# Design review: a minibinder against the SUKH-4 immunity protein

The target is the SUKH-4 immunity protein from *Streptomyces*; the sequence used may be one domain of it.

Target sequence: MRTFGDRDVLCISAAAAADQIIDENTRSTMYELGIPGQLGNALVVSSSIPHEGLVTLSEHYPYGGSPVASRSTGDYLWLASAVGGDVCLDGTTGGVFFVKPDYEPPVSRINTSLERFVECMFVIEREVLSEEVPNDPESYARLLNEIIGLTSATDSEAFPGDAMFWQQVIDSYLQELAG

Starting binder, a 69-residue minibinder: MSRLAEIRKEVDDLIRLIRENDIDDEEVKELIREVKEALEGGDAQKAMNAYFKLKDEAGKVLREQKKAQ

Computed backbone of the complex, before any changes:
């Protein structure tokens, strides 16, 4: 029986983060709120954040080039791995993007800010763990859609951006618990 | 190609690169074991999660090795 309140939350050390993050909302989120380390098996946040801060998307692929050729996306800060791609942060504006090399378009917005992204993670964890996952398809779809709705409401300006991102994460987490 | 087959191919490629770069780190070794166990068990979600962690940790170790030079 665990919640984010009792689970590992990744915070940037002051020394590691001082020069990497220009946006003040992003800095406050990293220093004060922290970032949950994962949502089930579907979303895994970089384990280097507490000590190294955020590395660029280009640096995340030390074995070869970035999967995204764009110069602006290569400078994005790599935040997490998820199904189908990487979650990245624009350190200047605080926007959170999903980079999917096999998709069209290959880059889409997830959330307007890191704070909103982390709030979505908290909402999902809370809602997914507060109820038994139903077995029948209709009740499952109702639960899934309810959680998607609460997640969307957390950052309504970002929607309908990459609505599939959070839907896939929530669905994967619910299936993990059901199974 | 099935999801498990895609993960298995990516894992094999990553393990080869880890070996080629002389990464001898205990956490990396544990994650390799974890991803292999998940693949043998046919659990695509656990295999993907362990693969994400392995990639992150191997990258971190390699960056640390390069800084020491």
């Amino acid at each position: 029986m665990r919640t984010f309140g009792d689970r590992d939350v990744l915070c940037i050390s002051a020394a590691a983060a001082a020069d990497q993050i220009i946006d003040e909302n992003t800095r406050s989120t990293m220093y004060e709120l922290g970032i949950p380390g994962q949502l089930g098996n579907a979303l895994v946040v970089s384990s280097s954040i507490p000590h190294e801060g955020l590395v660029t998307l280009s640096e995340h692929y030390p074995y070869g080039g970035s999967p995204v050729a764009s110069r602006s996306t290569g400078d994005y800060l790599w935040l997490a791995s998820a199904v189908g791609g990487d979650v990245c942060l624009d350190g200047t504006t605080g926007g959170v993007f999903f980079v999917k090399p096999d998709y069209e378009p290959p880059v889409s917005r997830i959330n307007t800010s890191l704070e909103r992204f982390v709030e979505c993670m908290f909402v999902i964890e809370r809602e997914v763990l507060s109820e038994e996952v139903p077995n029948d398809p209709e009740s499952y779809a109702r639960l899934l859609n309810e959680i998607i709705g609460l997640t969307s409401a957390t950052d309504s300006e970002a929607f309908p951006g990459d609505a599939m991102f959070w839907q896939q994460v929530i669905d994967s987490y619910l299936q993990e618990l059901a199974g | 190609m099935s999801r498990l087959a895609e993960i298995r191919k990516e894992v094999d490629d990553l393990i080869r690169l880890i070996r080629e770069n002389d990464i001898d780190d205990e956490e990396v070794k544990e994650l390799i074991r974890e991803v292999k166990e998940a693949l043998e068990g046919g659990d695509a979600q656990k295999a993907m999660n362990a693969y994400f962690k392995l990639k992150d940790e191997a990258g971190k170790v390699l960056r640390e090795q390069k800084k020491a030079q």

The structures and the binding changes described here were all computed by modelling predicted interfaces, and none was measured in a laboratory.

## Trial 1: N49W

The first substitution was N49W, in helix 3 of the binder. In the starting design, which served as the first baseline, N49 packed against N41, a residue in one of the target's loops. Tryptophan replaces a small polar side chain with a large aromatic one.

The variant ranked far worse, and the baseline stood. The model no longer placed W49 with any confidence, so there are no new contacts to read. The likely reason is size: a bulky indole probably had no room so close to the N41 loop.

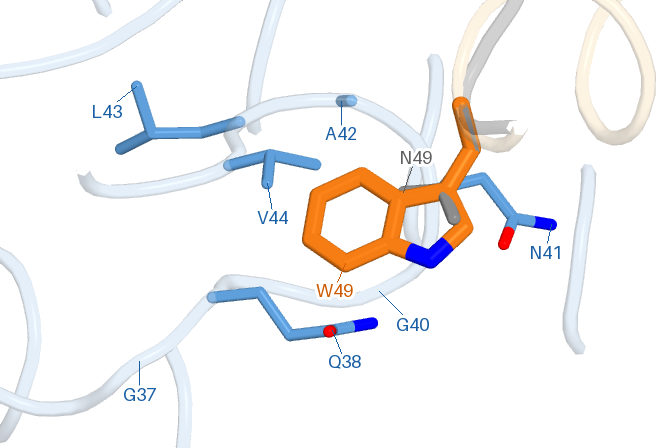
Close-up of N49W laid onto the earlier design's pose, with the old side chain in gray, the new one in orange and target residues including N41, A42 and V44 in blue. The close-ups each come from a single predicted structure, whose polar contacts are dashed; the text counts only contacts that most of the models share.

## Trial 2: L17A

L17 lies in helix 1 of the binder, where it packed on the target's Y63, a loop residue with an exposed aromatic ring. L17A trims that side chain to a single methyl group.

The variant ranked level with the baseline, which was kept. A17 still packed on Y63, while Q45, elsewhere on the binder, lost its hydrogen bond to the target's S172. A small nonpolar residue apparently preserved enough of the contact with Y63 for the change to make little difference.

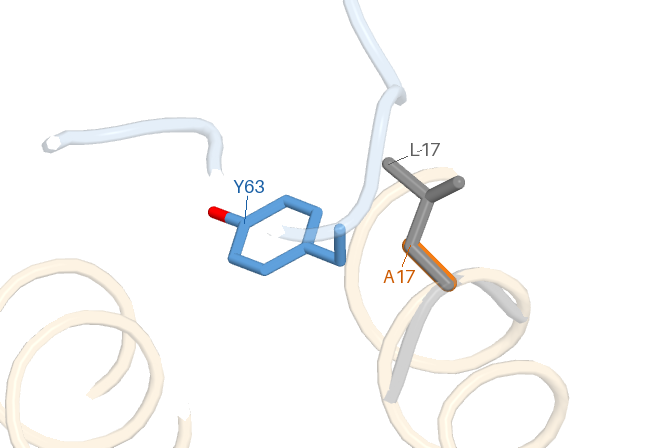
Close-up of L17A, with the old binder laid onto the new pose beside the target's Y63.

## Trial 3: G59M + K60S

Two neighbors in helix 3 changed together. G59 made only marginal contact with the target's P62 and Y63, and K60 only marginal contact with S48 and E52. G59M adds a long, flexible nonpolar side chain; K60S removes a long, positively charged one.

The pair ranked far worse, so neither substitution was carried forward. Neither new residue was confidently placed. Losing a positive charge near the target's acidic E52 may have hurt, but the two changes were not separated, and the slight contacts beforehand do not explain so large a drop.

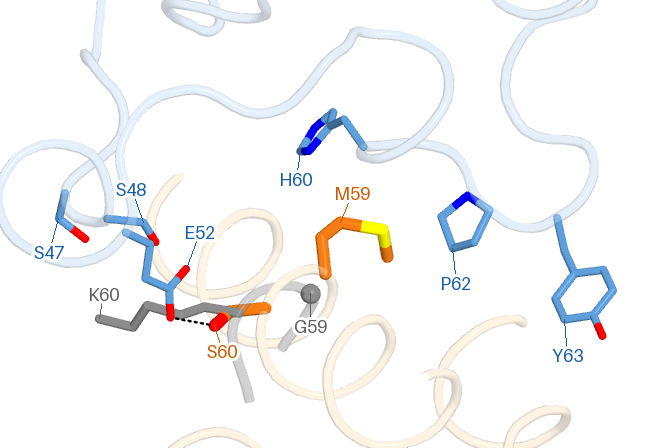
Close-up of G59M and K60S near the target's S48, E52, H60, P62 and Y63.

## Trial 4: Q45Y + M48Q

This trial changed two helix 3 positions one turn apart. Q45 hydrogen-bonded to the target's S172, and M48 packed on V83. Q45Y brings in an aromatic ring, while M48Q exchanges a nonpolar side chain for a polar one of similar length.

The combination ranked better and became the new baseline, carrying Y45 and Q48 forward. Y45 packed on N41, Q175 and E176. Q48 kept its packing on V83 and added a hydrogen bond to the backbone of N41. A broader aromatic surface and a polar group facing a polar backbone are both plausible sources of the gain, but the trial cannot say which mattered more.

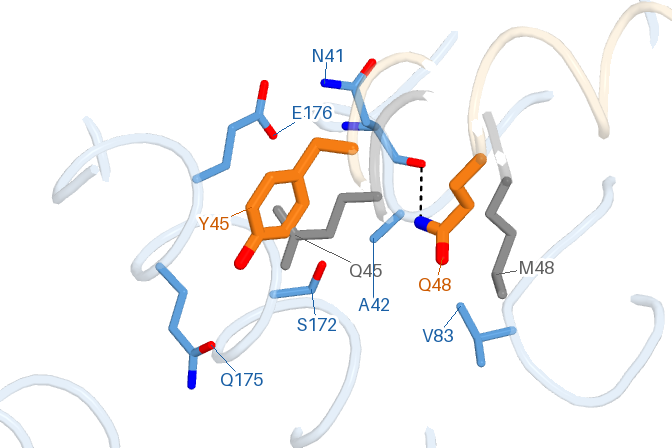
Close-up of Q45Y and M48Q with the target's N41, V83, S172, Q175 and E176.

## Trial 5: K66F

K66 sits near the end of helix 3, where its side chain hydrogen-bonded to the backbone of the target's P62. K66F replaces a charged, flexible chain with an aromatic ring.

It ranked worse, leaving the baseline unchanged, and F66 was not confidently placed. Phenylalanine's side chain cannot form the hydrogen bond that lysine made, which probably accounts for at least part of the loss, even with the aromatic Y63 close by.

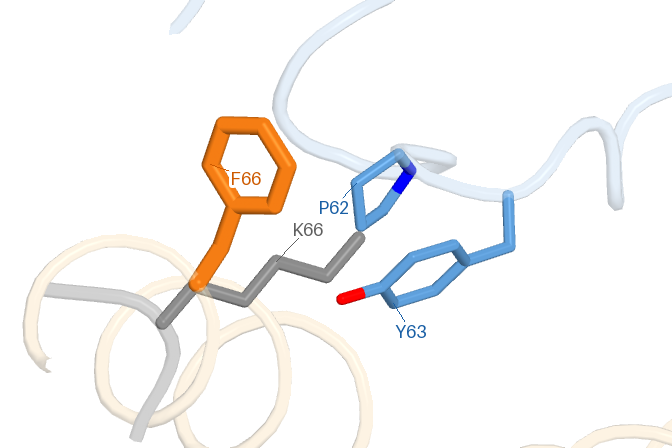
Close-up of K66F beside the target's P62 and Y63.

## Trial 6: Q48S + F52E

Both substitutions fell in the middle of helix 3. Q48 hydrogen-bonded to the backbone of N41 and packed on V83. F52 packed on V44, S81, A82 and V83, a largely nonpolar patch formed by a strand and its adjoining loops. Q48S shortens the polar side chain; F52E puts a negative charge where a ring had been.

The variant ranked far worse and was dropped, with neither new residue confidently placed. Burying a charge against nonpolar V44, A82 and V83 is the likelier problem, though Q48S came with it and its share is unknown.

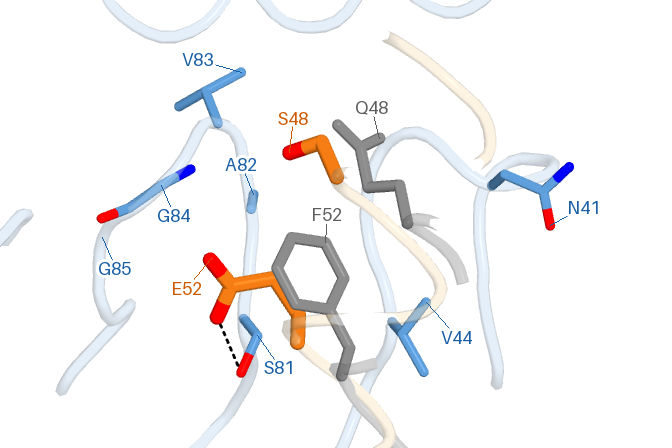
Close-up of F52E and Q48S near the target's N41, V44, S81, A82 and V83.

## Trial 7: Q48S + K55L

Q48S appeared again, this time with K55L. In the baseline, the binder's K55 packed on the target's H60, hydrogen-bonded to Y61 and formed a salt bridge with D86. Leucine offers a nonpolar side chain with no charge and no hydrogen-bonding group.

This pair also ranked far worse, and the baseline remained in place. The model gave no reliable position for S48 or L55. Leucine can replace neither the salt bridge nor the hydrogen bond, a reasonable explanation, although the shortened residue at 48 may have contributed.

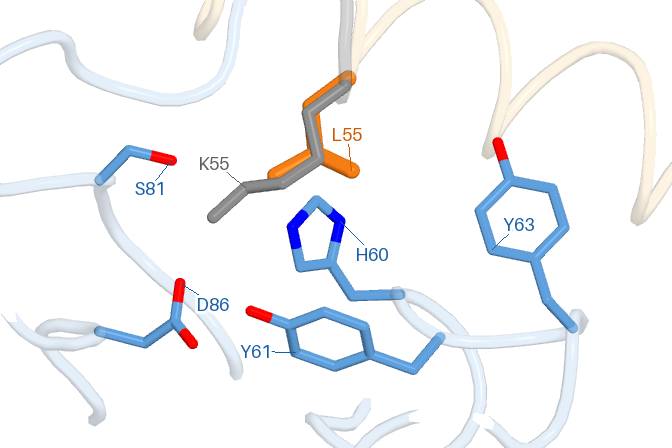
Close-up of K55L laid onto the earlier design's pose, with the target's H60, Y61 and D86.

## Trial 8: K46V + D56N

K46 only grazed the target's N41. D56 was far more engaged: it hydrogen-bonded to both the side chain and the backbone of S47 and packed on W78. K46V removes a positive charge, and D56N removes a negative one while keeping nearly the same shape.

The result ranked far worse, and neither change was retained. V46 and N56 both lacked a trustworthy placement. Since D56 had much more contact to lose, its missing charge is the stronger suspect, but the trial does not isolate it.

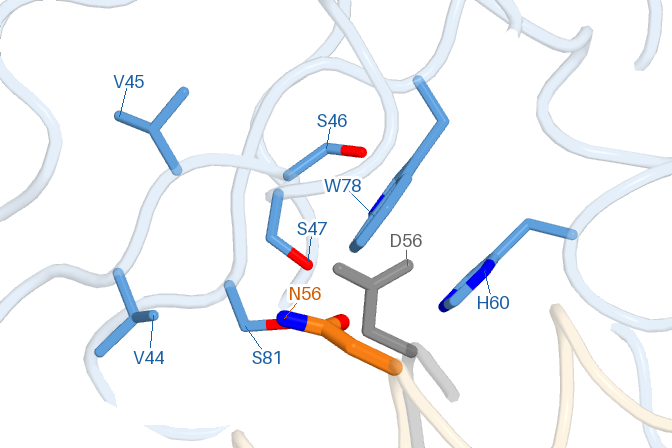
Close-up of D56N with the target's S46, S47 and W78.

## Trial 9: K55M + L62P

K55 was tested again, now as methionine, which is long and flexible like lysine but uncharged. Its partner, L62P, affected a helix 3 leucine that packed on the target's P62 and Y63.

The double variant ranked far worse, so the baseline held. Neither residue was confidently placed. Proline commonly disrupts helices, and here it fell within the helix that carries most of the interface. That alone could explain the result, so the trial says little about methionine at 55.

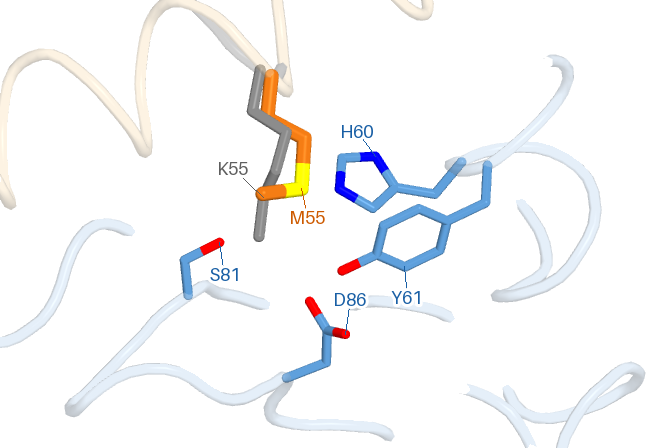
Close-up of K55M near the target's H60, Y61 and D86.

## Trial 10: L17Q

The helix 1 position facing Y63 was revisited. L17 still packed on that ring, and L17Q puts a polar side chain of similar length in its place.

It ranked worse, and L17 stayed. Q17 made only fleeting contact with Y63, and the binder's R63 lost a hydrogen bond to the backbone of the target's E59. Compared with the tolerated alanine, glutamine suggests that polarity, more than lost size, is the difficulty beside this ring.

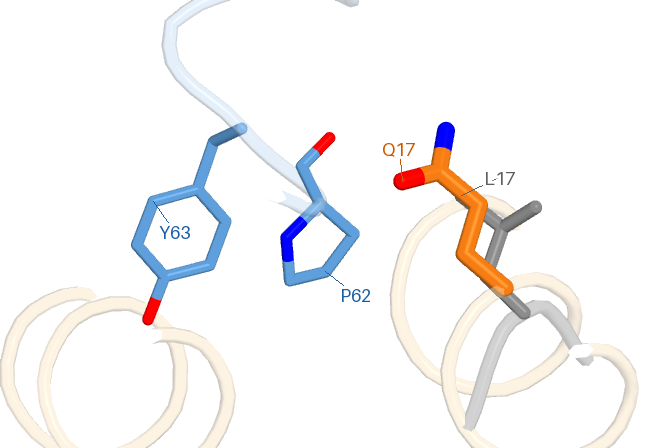
Close-up of L17Q with the target's P62 and Y63.

## Trial 11: N49G

At position 49, the baseline's asparagine packed on the target's N41 and hydrogen-bonded to it. N49G removes the side chain altogether, and glycine also tends to loosen helices.

The variant ranked far better, and G49 joined the baseline. G49 itself only brushed N41 and V44. Nearby, Y45 exchanged its packing on N41 for a hydrogen bond from its own backbone to that residue. The probable reason is space: removing the side chain may let the helix settle better against the N41 loop, which also fits the poor showing of tryptophan.

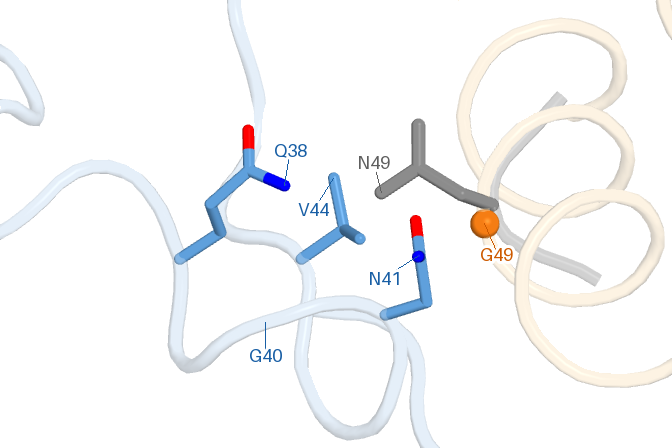
Close-up of N49G beside the target's Q38, G40, N41 and V44.

## Trial 12: L17A + Y45Q

This trial combined the earlier L17A with Y45Q, which restores the original residue at 45. L17 packed on Y63. Y45 hydrogen-bonded to Q175, packed on Q175 and E176, and bonded to N41 through its backbone.

The pair came out about even with the baseline, so L17 and Y45 were kept. A17 still packed on Y63. Q45 kept only its packing on E176, while Q48 gained a hydrogen bond to S172. That new bond may have offset some of the lost contacts, but the even result does not show that tyrosine is essential at 45.

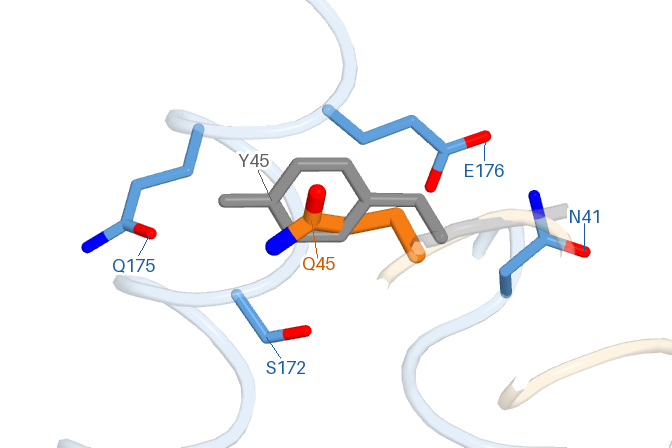
Close-up of Y45Q with the target's N41, S172, Q175 and E176.

## Trial 13: F52Y + G59L

F52 packed on V44, S81, A82 and V83, and F52Y keeps the ring while adding a hydroxyl. G59 made slight contact with H60, P62 and Y63, and G59L gives that position a nonpolar side chain.

The combination ranked better and became the baseline, with Y52 and L59 carried forward. Y52 still packed on V44, S81 and A82, and now hydrogen-bonded to the backbone of V83 and G84. L59 packed on H60 and Y61. Elsewhere, K60 formed a salt bridge with E52, K66 packed on Y63 and Q48 bonded to S172, while L17 lost its packing on Y63, Q48 its packing on V83, and Y45 its backbone bond to N41. The hydroxyl's added bonding is an attractive explanation, but credit must be shared with G59L.

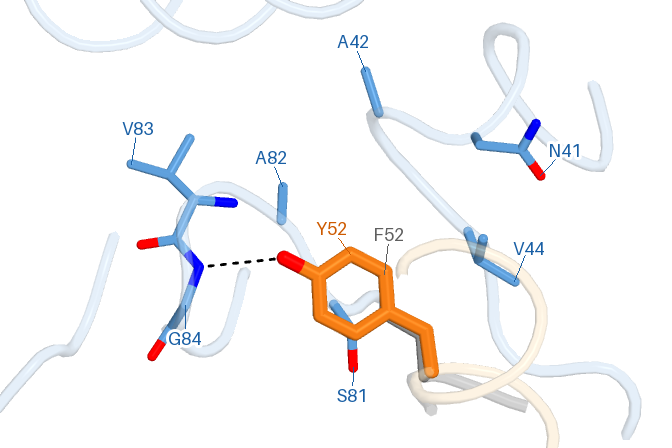
Close-up of F52Y with the target's V44, S81, A82, V83 and G84.

## Trial 14: K46L + L59M

K46 still only skimmed N41, and L59 packed on H60 and Y61. K46L swaps charge for a nonpolar side chain; L59M swaps one nonpolar residue for a more flexible one.

There was no real change in rank, and the baseline was retained. L46 touched N41 as lightly as before, and M59 packed on H60 and P62. D56 gained a hydrogen bond to S47, while K66 lost its packing on Y63. Similar nonpolar character at 59 and minimal contact at 46 fit the flat result.

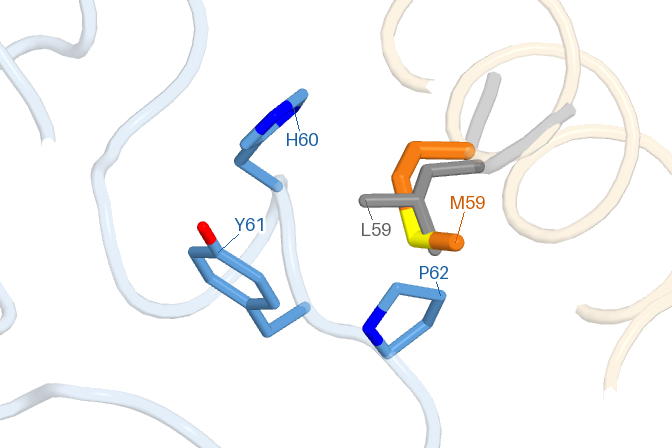
Close-up of L59M beside the target's H60, Y61 and P62.

## Trial 15: L62Y

L62, toward the end of helix 3, packed on the target's P62. L62Y substitutes a larger aromatic side chain with a hydroxyl.

It ranked worse, so leucine remained. Y62 still packed on P62, L17 regained Y63, and D56 bonded to S47. Against that, L59 lost its packing on Y61, K60 its salt bridge with E52, and K66 its packing on Y63. The larger side chain may have disturbed its neighbors, outweighing what it kept.

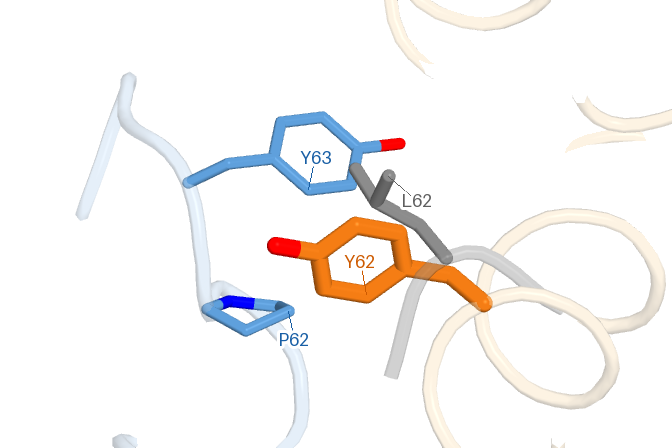
Close-up of L62Y with the target's P62 and Y63.

## Trial 16: Y52N

Y52 packed on V44, S81 and A82 and hydrogen-bonded to the backbone of V83 and G84. Y52N replaces it with a short polar side chain.

The variant ranked far worse, and Y52 stayed. N52 could not be placed with confidence. Asparagine can hydrogen-bond but has no ring to cover the nonpolar patch, so the lost aromatic surface is the likely cause.

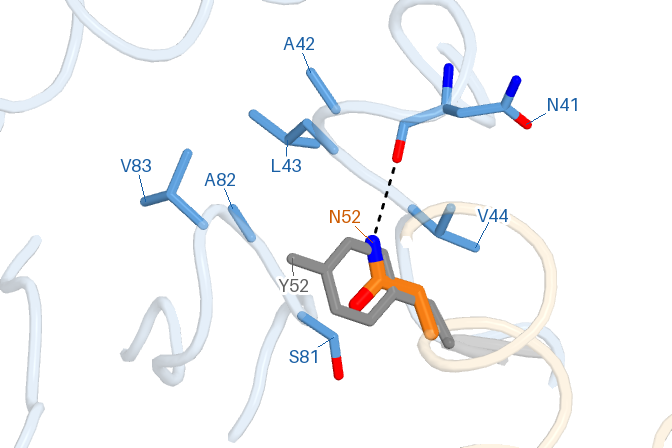
Close-up of Y52N near the target's V44, S81, A82 and V83.

## Trial 17: L59M

L59M was now tried alone. L59 packed on H60 and Y61 in the baseline.

It ranked on a par with the baseline, which did not change. M59 packed on H60 and P62, and D56 gained a hydrogen bond to S47. Both side chains are nonpolar and of similar bulk, which probably makes them interchangeable here.

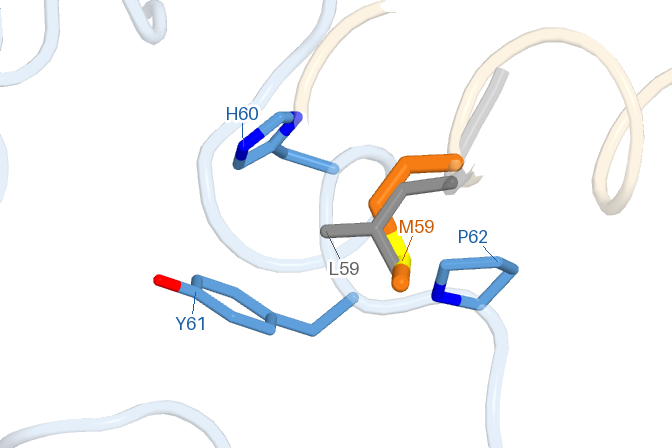
Close-up of L59M with the target's H60, Y61 and P62.

## The final design

The best design overall was the one from trial 13, carrying Q45Y, M48Q, N49G, F52Y and G59L. It ranked far better than the start, with a confidently predicted interface.

Final binder sequence: MSRLAEIRKEVDDLIRLIRENDIDDEEVKELIREVKEALEGGDAYKAQGAYYKLKDEALKVLREQKKAQ

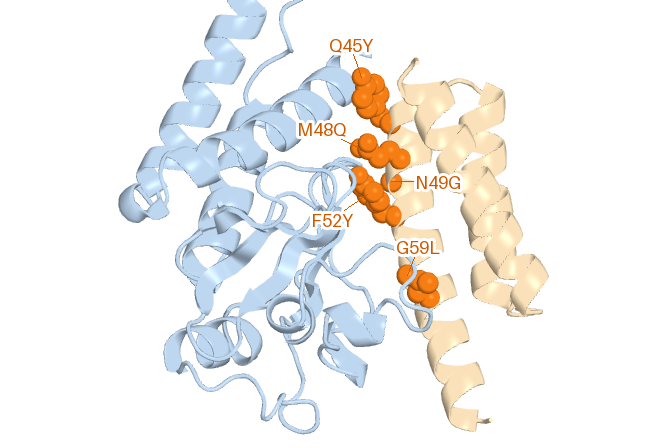
The whole final complex, with the target in pale blue, the binder in pale orange and the side chains that differ from the start as orange spheres.

## What this target wants from a binder

The predictions favor a binder whose helix 3 carries most of the interface. Its center is position 52, facing the target's V44, S81 and A82. An aromatic residue suits it, and tyrosine can also bond to the backbone of V83 and G84. Asparagine failed there on its own, and glutamate failed alongside another change, so small polar or charged residues look unwise.

Position 49, close to the target's N41, calls for the smallest side chain: glycine was strongly favored and tryptophan strongly disfavored. Nearby, glutamine at 48 can reach the N41 backbone, while serine appeared only in losing pairs. Tyrosine at 45 packs well on Q175 and E176, but glutamine may serve nearly as well.

Toward the target's H60 to Y63 stretch, position 59 accepts leucine or methionine, and 62 favors leucine over tyrosine; proline there is a risk within the helix. In helix 1, position 17 tolerates alanine but not glutamine, so it should stay nonpolar.

Charged residues matter at the edges. Keeping lysine at 66 is favored over phenylalanine. Lysine at 55 and aspartate at 56 are also worth keeping for their polar contacts, as is lysine at 60 for its pairing with the target's E52, though replacements at these three positions were tested only in combination.